# Binder design against the RutC family protein YjgH

An arginine on a surface loop marks this site on YjgH, a RutC family protein from Occultella. Beside it lies a helical face of small nonpolar residues, bordered by acidic side chains. The binder, a 94-residue minibinder, meets this surface mainly with its second and third helices.

Target sequence: MTSSAAPVPLTPPGANSGLPLSFGMLSRDRSGATVHVSGMVGYQRGTGQLVGPGLEEQARTTFDNVVAVLAEAGLDLDHVVQVRIYLADIVRDFAAFNAVYREYFTGPVFPARTAIGVTLADPALLVEVDAVARLGG

Starting binder: SREELREMLRRFRRAIERLERAAARGRLSENDAIKVKYDIILYRKVLEILEANADGGGVEQKRRLAEIFARKAERIARAIERGEKSLDAAYRAP

Modelled complex:
């Protein structure tokens, strides 16, 4: 069996974007496996509708969507080594976002993290998160 | 503790089962029925991963993740059992 086979796309149940992206990509090599999780936002699986206008509800749904991609590879948040956070209004929303973040990432070892303010593609979106996860690392 | 993790996993399993029963008996809008269907699939997959890894590290993180999803499942199940017209509030709660 070759250990360097082409990366495998990961698609959680009910996920559908119609855009030229995979929700996640699983890569294998001699040292283990890596999952790259595409930027997730607060869209409900199944309906594709934004969960609501609030930062906290969007952040929770965003993290649930990250968990859903990881689960397709048999991984969970323990495997996450890097998180990148994109906030539409970081000055207003950083404290509320961090409160939700701590519900999902409890330590004692936290992933590498970047949080920055950006303009997101849909003005109703308040947060987007991507992640990298490793099995073996 | 690992005992607390295992207890939370049992709670999560019971919460999923409760949600499944509620969804089967409740009158849900088409959109709410779709949301619940895909959440049950996700919750069962998350439970499977956590049970398979219960003896490994990250005990507190796994316990908290199980608790988050158990509480979501319980909250949604209660909303359905009460006959709420919409599940929006249950999905938005912390």

All structures here are predicted, and every binding outcome is computed from them rather than measured. Mutations are always in the binder. Each design is made from, and compared with, the best so far, called the current lead.

## The central face around target Asp64 and Ala68

Once isoleucine is put in place of Leu42 and glutamate in place of Lys72, the predicted interaction is severely undermined. In the starting binder, Leu42 on helix 2 rests against target Arg45 and Ala68, and Lys72 on helix 3 forms a salt bridge with target Asp64. The mutant cannot be placed reliably. Altered branching at 42 and an acid facing an acid are both plausible causes.

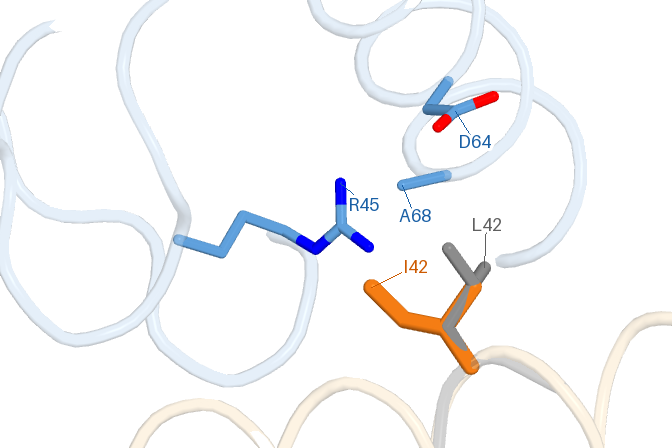
Isoleucine in place of Leu42, overlaid on the earlier pose near target Arg45, Asp64 and Ala68, with the old side chain gray, the new one orange and target residues blue. Each close-up shows one of several predicted models, with close polar atoms joined by dashes; a bond that most other predictions lack is treated as absent in the text.

When introduced into this binder, aspartate in place of Gln61 greatly impairs predicted binding. The glutamine, on helix 3, lies against target Leu77 and Asp78, whereas the mutant has no dependable pose. Aspartate is shorter, cannot donate side-chain hydrogen bonds and brings negative charge toward target Asp78, any of which may matter.

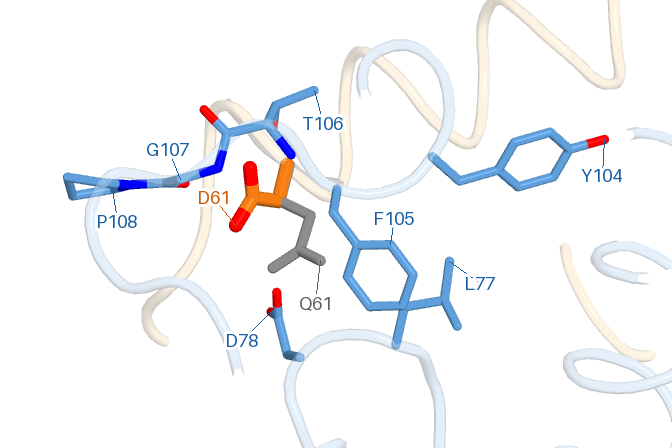
Aspartate in place of Gln61, overlaid on the earlier pose near target Leu77, Asp78 and Tyr104 to Pro108.

The computed binding call for phenylalanine in place of Leu42, with glutamate in place of Lys72, is a loss. The same contacts with target Arg45, Ala68 and Asp64 are at stake, and the pose is again uncertain. The drop is smaller than with isoleucine, hinting that the ring is the less disruptive substitute in this background. The starting binder remains the current lead.

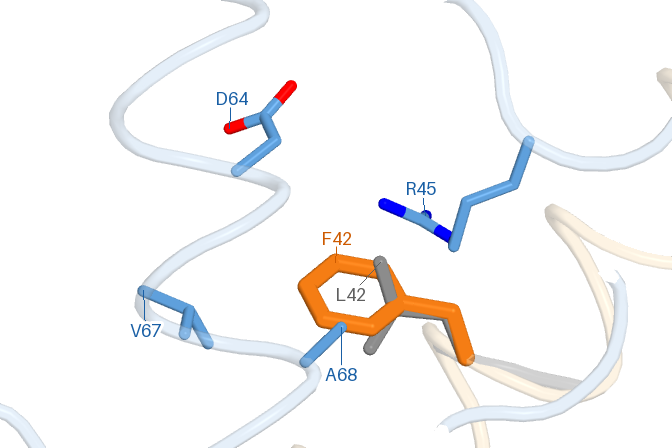
Phenylalanine in place of Leu42, overlaid on the earlier pose near target Arg45, Asp64, Val67 and Ala68.

## Target Tyr104 and the Arg45 loop

Next come phenylalanine in place of Ile68 and arginine in place of Glu74, both on helix 3. Predicted affinity improves, and this design becomes the current lead. The ring meets target Glu103 and Tyr104 just as isoleucine does, while position 74 has no steady contact in either form. Elsewhere, binder Tyr38 gains a backbone hydrogen bond to target Arg45, though binder Phe69 leaves target Asp64. These contacts do not reveal which mutation helps.

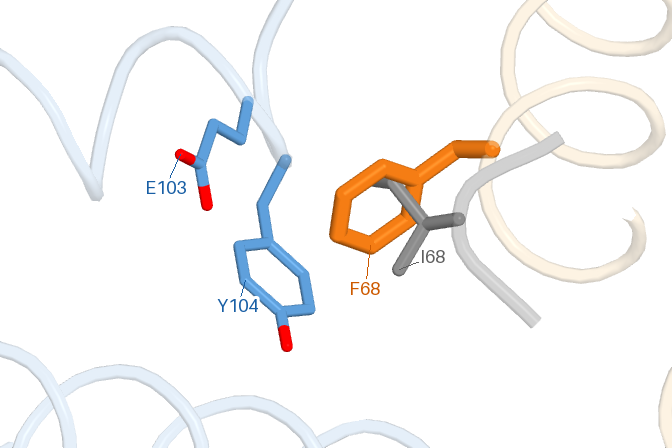
Phenylalanine in place of Ile68, beside target Glu103 and Tyr104.

The binder with lysine in place of Asp39 and leucine in place of Phe68 is predicted to underperform the current lead by a wide margin. Its placement is unreliable. Asp39, on helix 2, normally pairs with target Arg45, so lysine would set two positive charges together. The simultaneous loss of the ring beside target Tyr104 prevents assigning the cause.

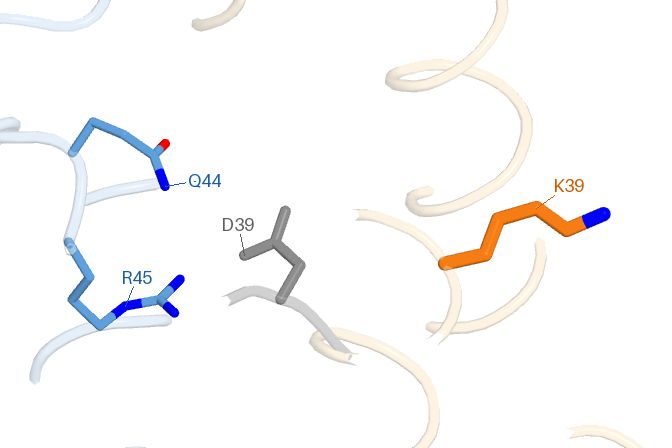
Lysine in place of Asp39, overlaid on the earlier pose near target Gln44 and Arg45.

Once serine stands in place of Phe68, the modelled interaction is badly weakened. Phenylalanine covers part of target Glu103 and Tyr104, and the serine design finds no convincing pose. A small polar side chain probably leaves the tyrosine without the nonpolar partner that isoleucine or phenylalanine supplies.

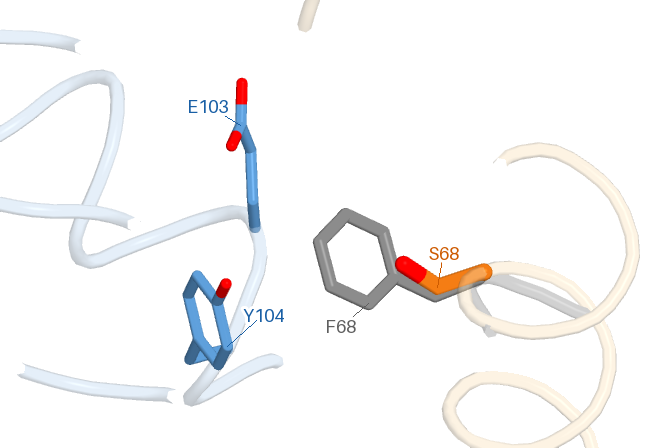
Serine in place of Phe68, overlaid on the earlier pose near target Glu103 and Tyr104.

Introduced into the current lead, asparagine in place of Tyr38 sharply impairs predicted binding. This helix 2 tyrosine spans two target loops, touching Pro13 and Gly14 on one and Arg45 and Gly46 on the other. With asparagine, the binder's position becomes uncertain. Proline and glycine offer a broad ring a surface to lie on, which a short amide probably cannot cover.

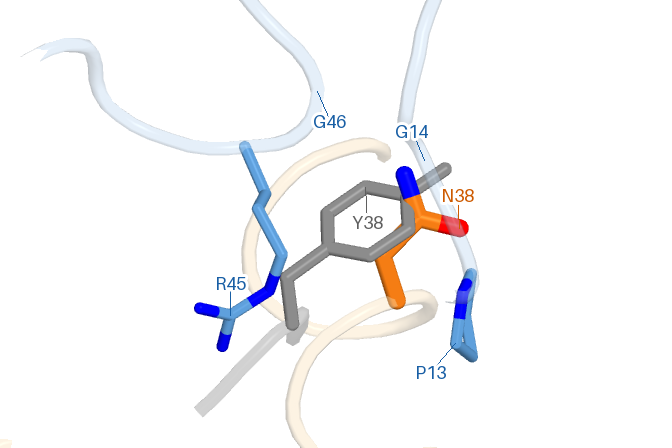
Asparagine in place of Tyr38, beside target Pro13, Gly14, Arg45 and Gly46.

The computed call for tyrosine in place of Lys35, with glutamine in place of Arg64, is a large loss. Lys35 on helix 2 leans on target Gln44, while Arg64 on helix 3 lies along target Thr106 and hydrogen bonds to its backbone. No trustworthy complex emerges. Each mutation removes a long, flexible, positive side chain, and their effects cannot be separated.

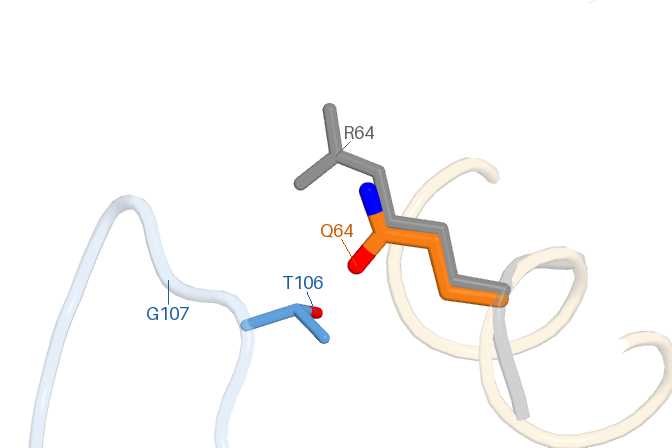
Glutamine in place of Arg64, overlaid on the earlier pose near target Thr106 and Gly107.

## From target Asp64 to His79

The next design carries arginine in place of Lys35 and methionine in place of Leu65. Predicted affinity improves greatly, making it the current lead. Arginine keeps the contact with target Gln44. Methionine, on helix 3, retains leucine's contact with target Leu77 and also reaches target Asp76, and binder Arg64 gains a hydrogen bond to target Thr106. The unbranched methionine may fit this surface more closely, but the credit belongs to the pair.

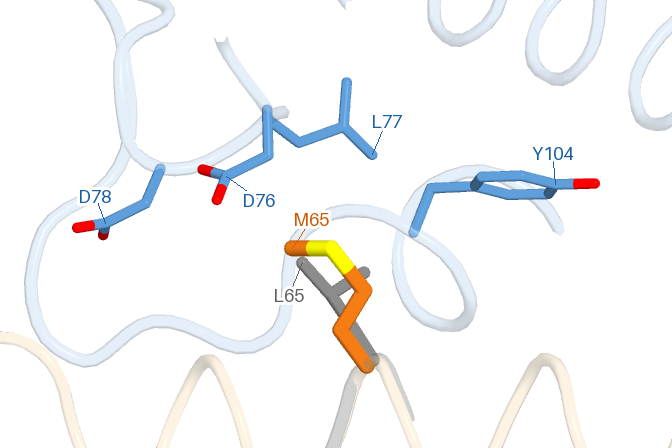
Methionine in place of Leu65, beside target Asp76, Leu77, Asp78 and Tyr104.

The binder with only glutamate in place of Lys72 falls far behind the current lead in predicted binding. Lysine forms a salt bridge with target Asp64 and a hydrogen bond to target Tyr104; glutamate leaves the pose unresolved. Repulsion from that aspartate is the likely reason. This mutation could therefore account for both earlier losses involving it, leaving the effect of replacing binder Leu42 unclear.

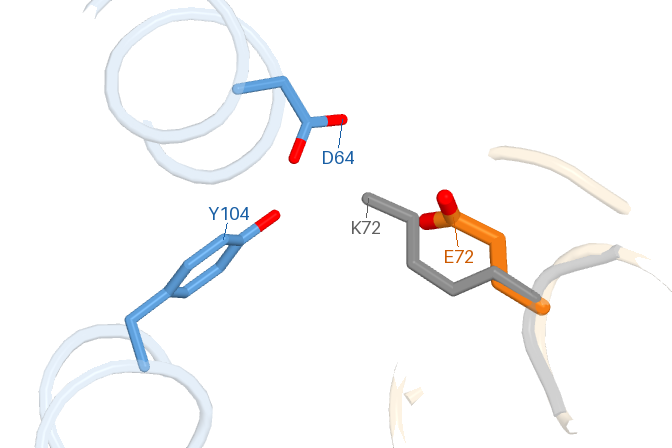
Glutamate in place of Lys72, overlaid on the earlier pose near target Asp64 and Tyr104.

Once methionine is put in place of Leu42 and glutamate in place of Arg64, the predicted interaction is severely undermined. In the current lead, Leu42 nestles among target Arg45, Asp64, Val67 and Ala68, and Arg64 hydrogen bonds to target Thr106 and the backbone of Gly107. The mutant has no credible placement. Glutamate cannot donate such bonds, although altered packing at 42 may also contribute.

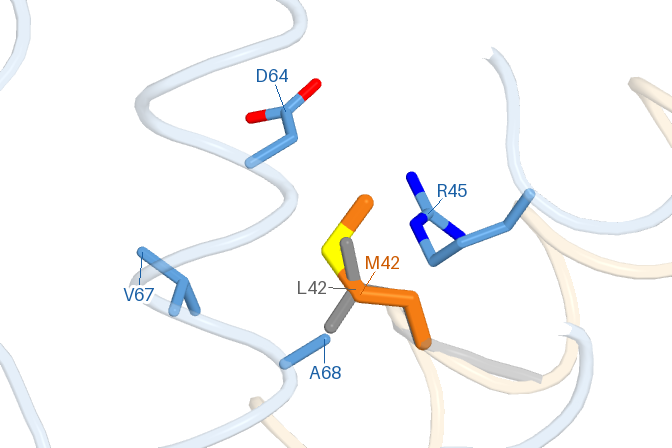
Methionine in place of Leu42, overlaid on the earlier pose near target Arg45, Asp64, Val67 and Ala68.

When introduced into this binder, arginine in place of Asn53 improves predicted binding and is carried forward. The asparagine, on helix 2, only grazes target Gly74. Arginine hydrogen bonds to that glycine's backbone and lies against target His79, so its extra reach probably explains the gain. The improvement comes despite binder Asp39 moving close to the like charge of target Asp64.

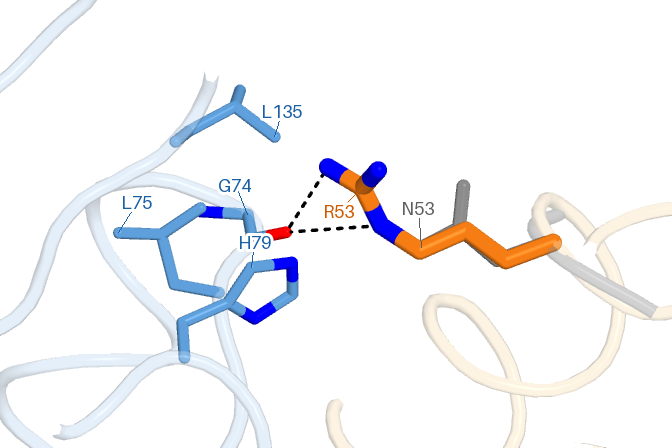
Arginine in place of Asn53, beside target Gly74, Leu75, His79 and Leu135.

## Around the rim of the site

The computed binding call for glutamate in place of Asn31 is essentially no change, and the current lead stays. Asparagine, on helix 2, skims target Gln44, Thr47 and Gln49, and glutamate skims only the last two. With so little contact, the added charge seems to have little to act on.

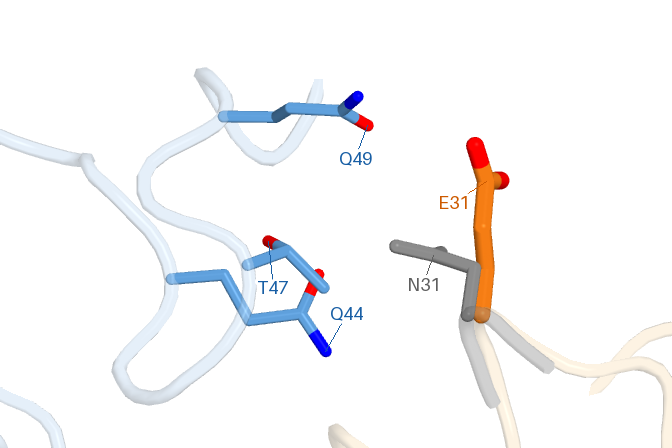
Glutamate in place of Asn31, beside target Gln44, Thr47 and Gln49.

Isoleucine in place of Phe68 comes next, restoring the starting residue. Predicted affinity improves, and this design becomes the current lead. Isoleucine keeps target Tyr104 but releases Glu103. Binder Asn31, Leu50 and Gln61 gain contacts with target Thr47, Asp76 and Leu77, respectively. Binder Asp39 moves away from target Asp64, while binder Leu42 loses target Asp64 and Val67. The smaller side chain may let the helices settle differently. The earlier gain with phenylalanine may thus have come from its companion, binder Arg74, or depended on the sequence at that stage.

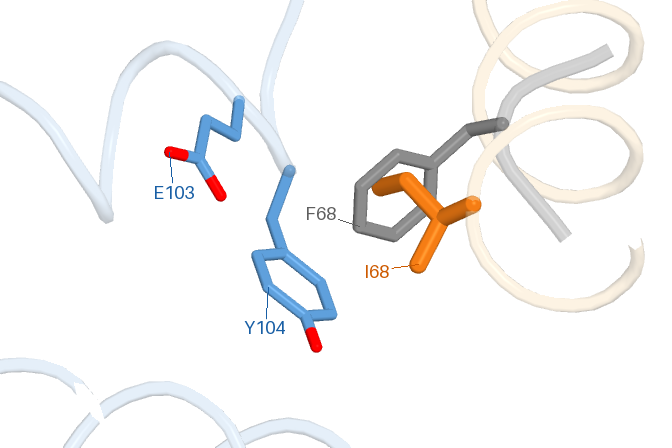
Isoleucine in place of Phe68, beside target Glu103 and Tyr104.

The binder with lysine in place of Tyr38 and isoleucine in place of Gln61 is expected to bind far more weakly than the current lead. Its pose is indeterminate. Lysine removes the ring spanning target Pro13, Gly14, Arg45 and Gly46. Isoleucine cannot make glutamine's hydrogen bonds to the backbone of target Tyr104 and Thr106. Either could suffice, since both positions also fare poorly when mutated singly.

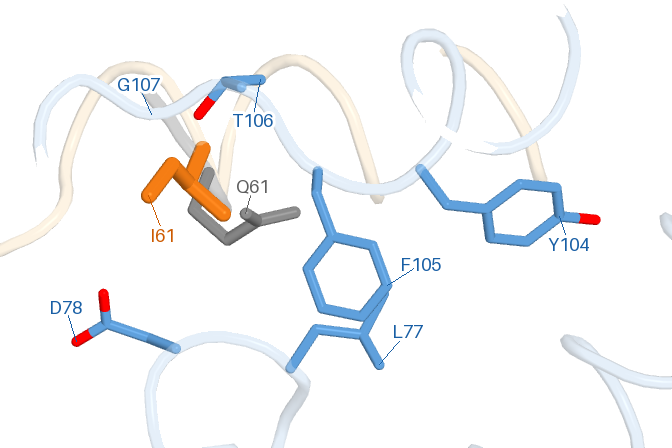
Isoleucine in place of Gln61, overlaid on the earlier pose near target Leu77, Asp78 and Tyr104 to Gly107.

Once asparagine is put in place of Gly58 and glutamine in place of Glu60, the predicted interaction is roughly preserved. The loop glycine hardly reaches target Asp78, whereas asparagine hydrogen bonds to it through the binder backbone and also bonds to the backbone of target Gly107. Position 60, on helix 3, keeps touching target Thr106, and binder Lys62 gains a salt bridge with target Asp78. The added bonds bring no clear benefit, perhaps because water serves these groups equally well, and neither mutation is kept.

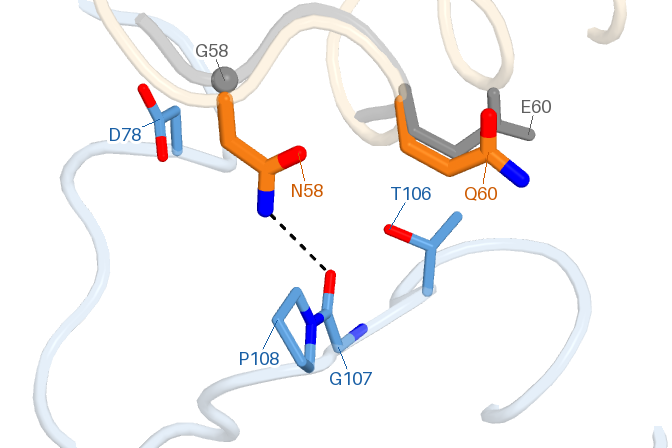
Asparagine in place of Gly58 and glutamine in place of Glu60, beside target Asp78, Thr106, Gly107 and Pro108.

Introduced together, arginine in place of Asn31 and glutamate in place of Asp39 have little effect on predicted binding. Position 31 trades its contact with target Thr47 for a hydrogen bond to Gln49. Glutamate preserves the salt bridge with target Arg45, but the longer acid also approaches target Asp64. Small gains and costs may cancel, and the current lead stands.

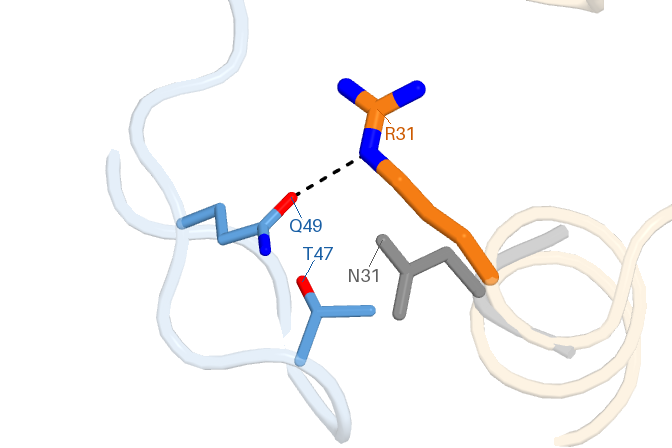
Arginine in place of Asn31, beside target Thr47 and Gln49.

The computed call for histidine in place of Tyr91 is no real change, so it is not carried forward. Either ring, on helix 4, merely brushes target Gln44 and Val51. Binder Asn31 shifts from target Thr47 to a hydrogen bond with Gln49. Position 91 appears too peripheral for this exchange to matter.

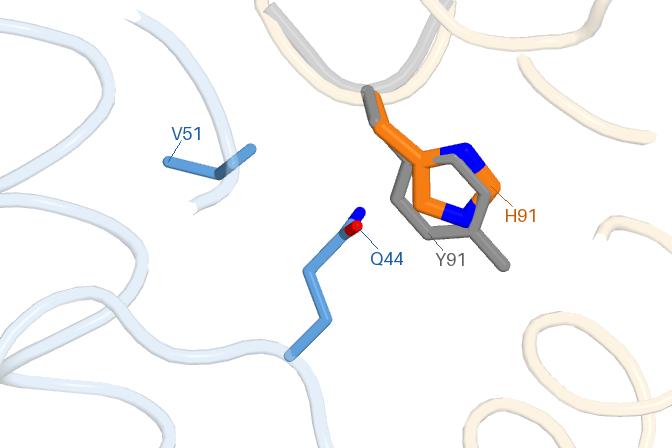
Histidine in place of Tyr91, beside target Gln44 and Val51.

## What this target wants

The best design overall has arginine in place of Lys35, Asn53 and Glu74, and methionine in place of Leu65, with position 68 back at isoleucine. It is predicted to bind far better than the starting binder, with a confidently modelled interface.

Final binder: SREELREMLRRFRRAIERLERAAARGRLSENDAIRVKYDIILYRKVLEILEARADGGGVEQKRRMAEIFARKARRIARAIERGEKSLDAAYRAP

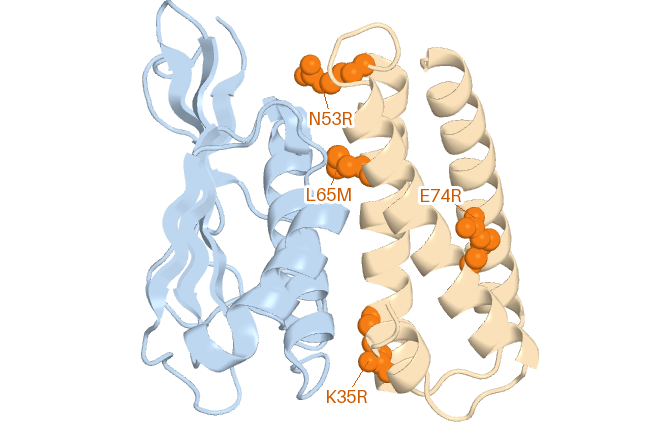
The whole final complex, with the target pale blue, the binder pale orange and side chains that differ from the start as orange spheres.

On binder helix 2, the predictions favor a broad ring at 38 across the target's Pro13 and Arg45 loops, an acid at 39 opposite target Arg45, and a long hydrogen-bond donor at 53 reaching target Gly74. Leucine at 42 sits against target Ala68, though it is never changed alone.

On helix 3, they favor glutamine at 61 for the target backbone around Tyr104 and Thr106, a sizeable nonpolar residue at 68 against target Tyr104, and lysine at 72 facing target Asp64. Methionine at 65 and arginine at 35 are supported as a pair. Arginine at 64 is worth retaining for its hydrogen bonds, although its replacements always come with another mutation. Binder positions 31, 58, 60 and 91 tolerate the substitutions tried.

The predictions argue against acids at binder positions 61 and 72, where target aspartates lie close by, and against small polar residues at 38 and 68, where nonpolar surface needs covering. With less direct evidence, they also disfavor a positive charge at 39, facing target Arg45.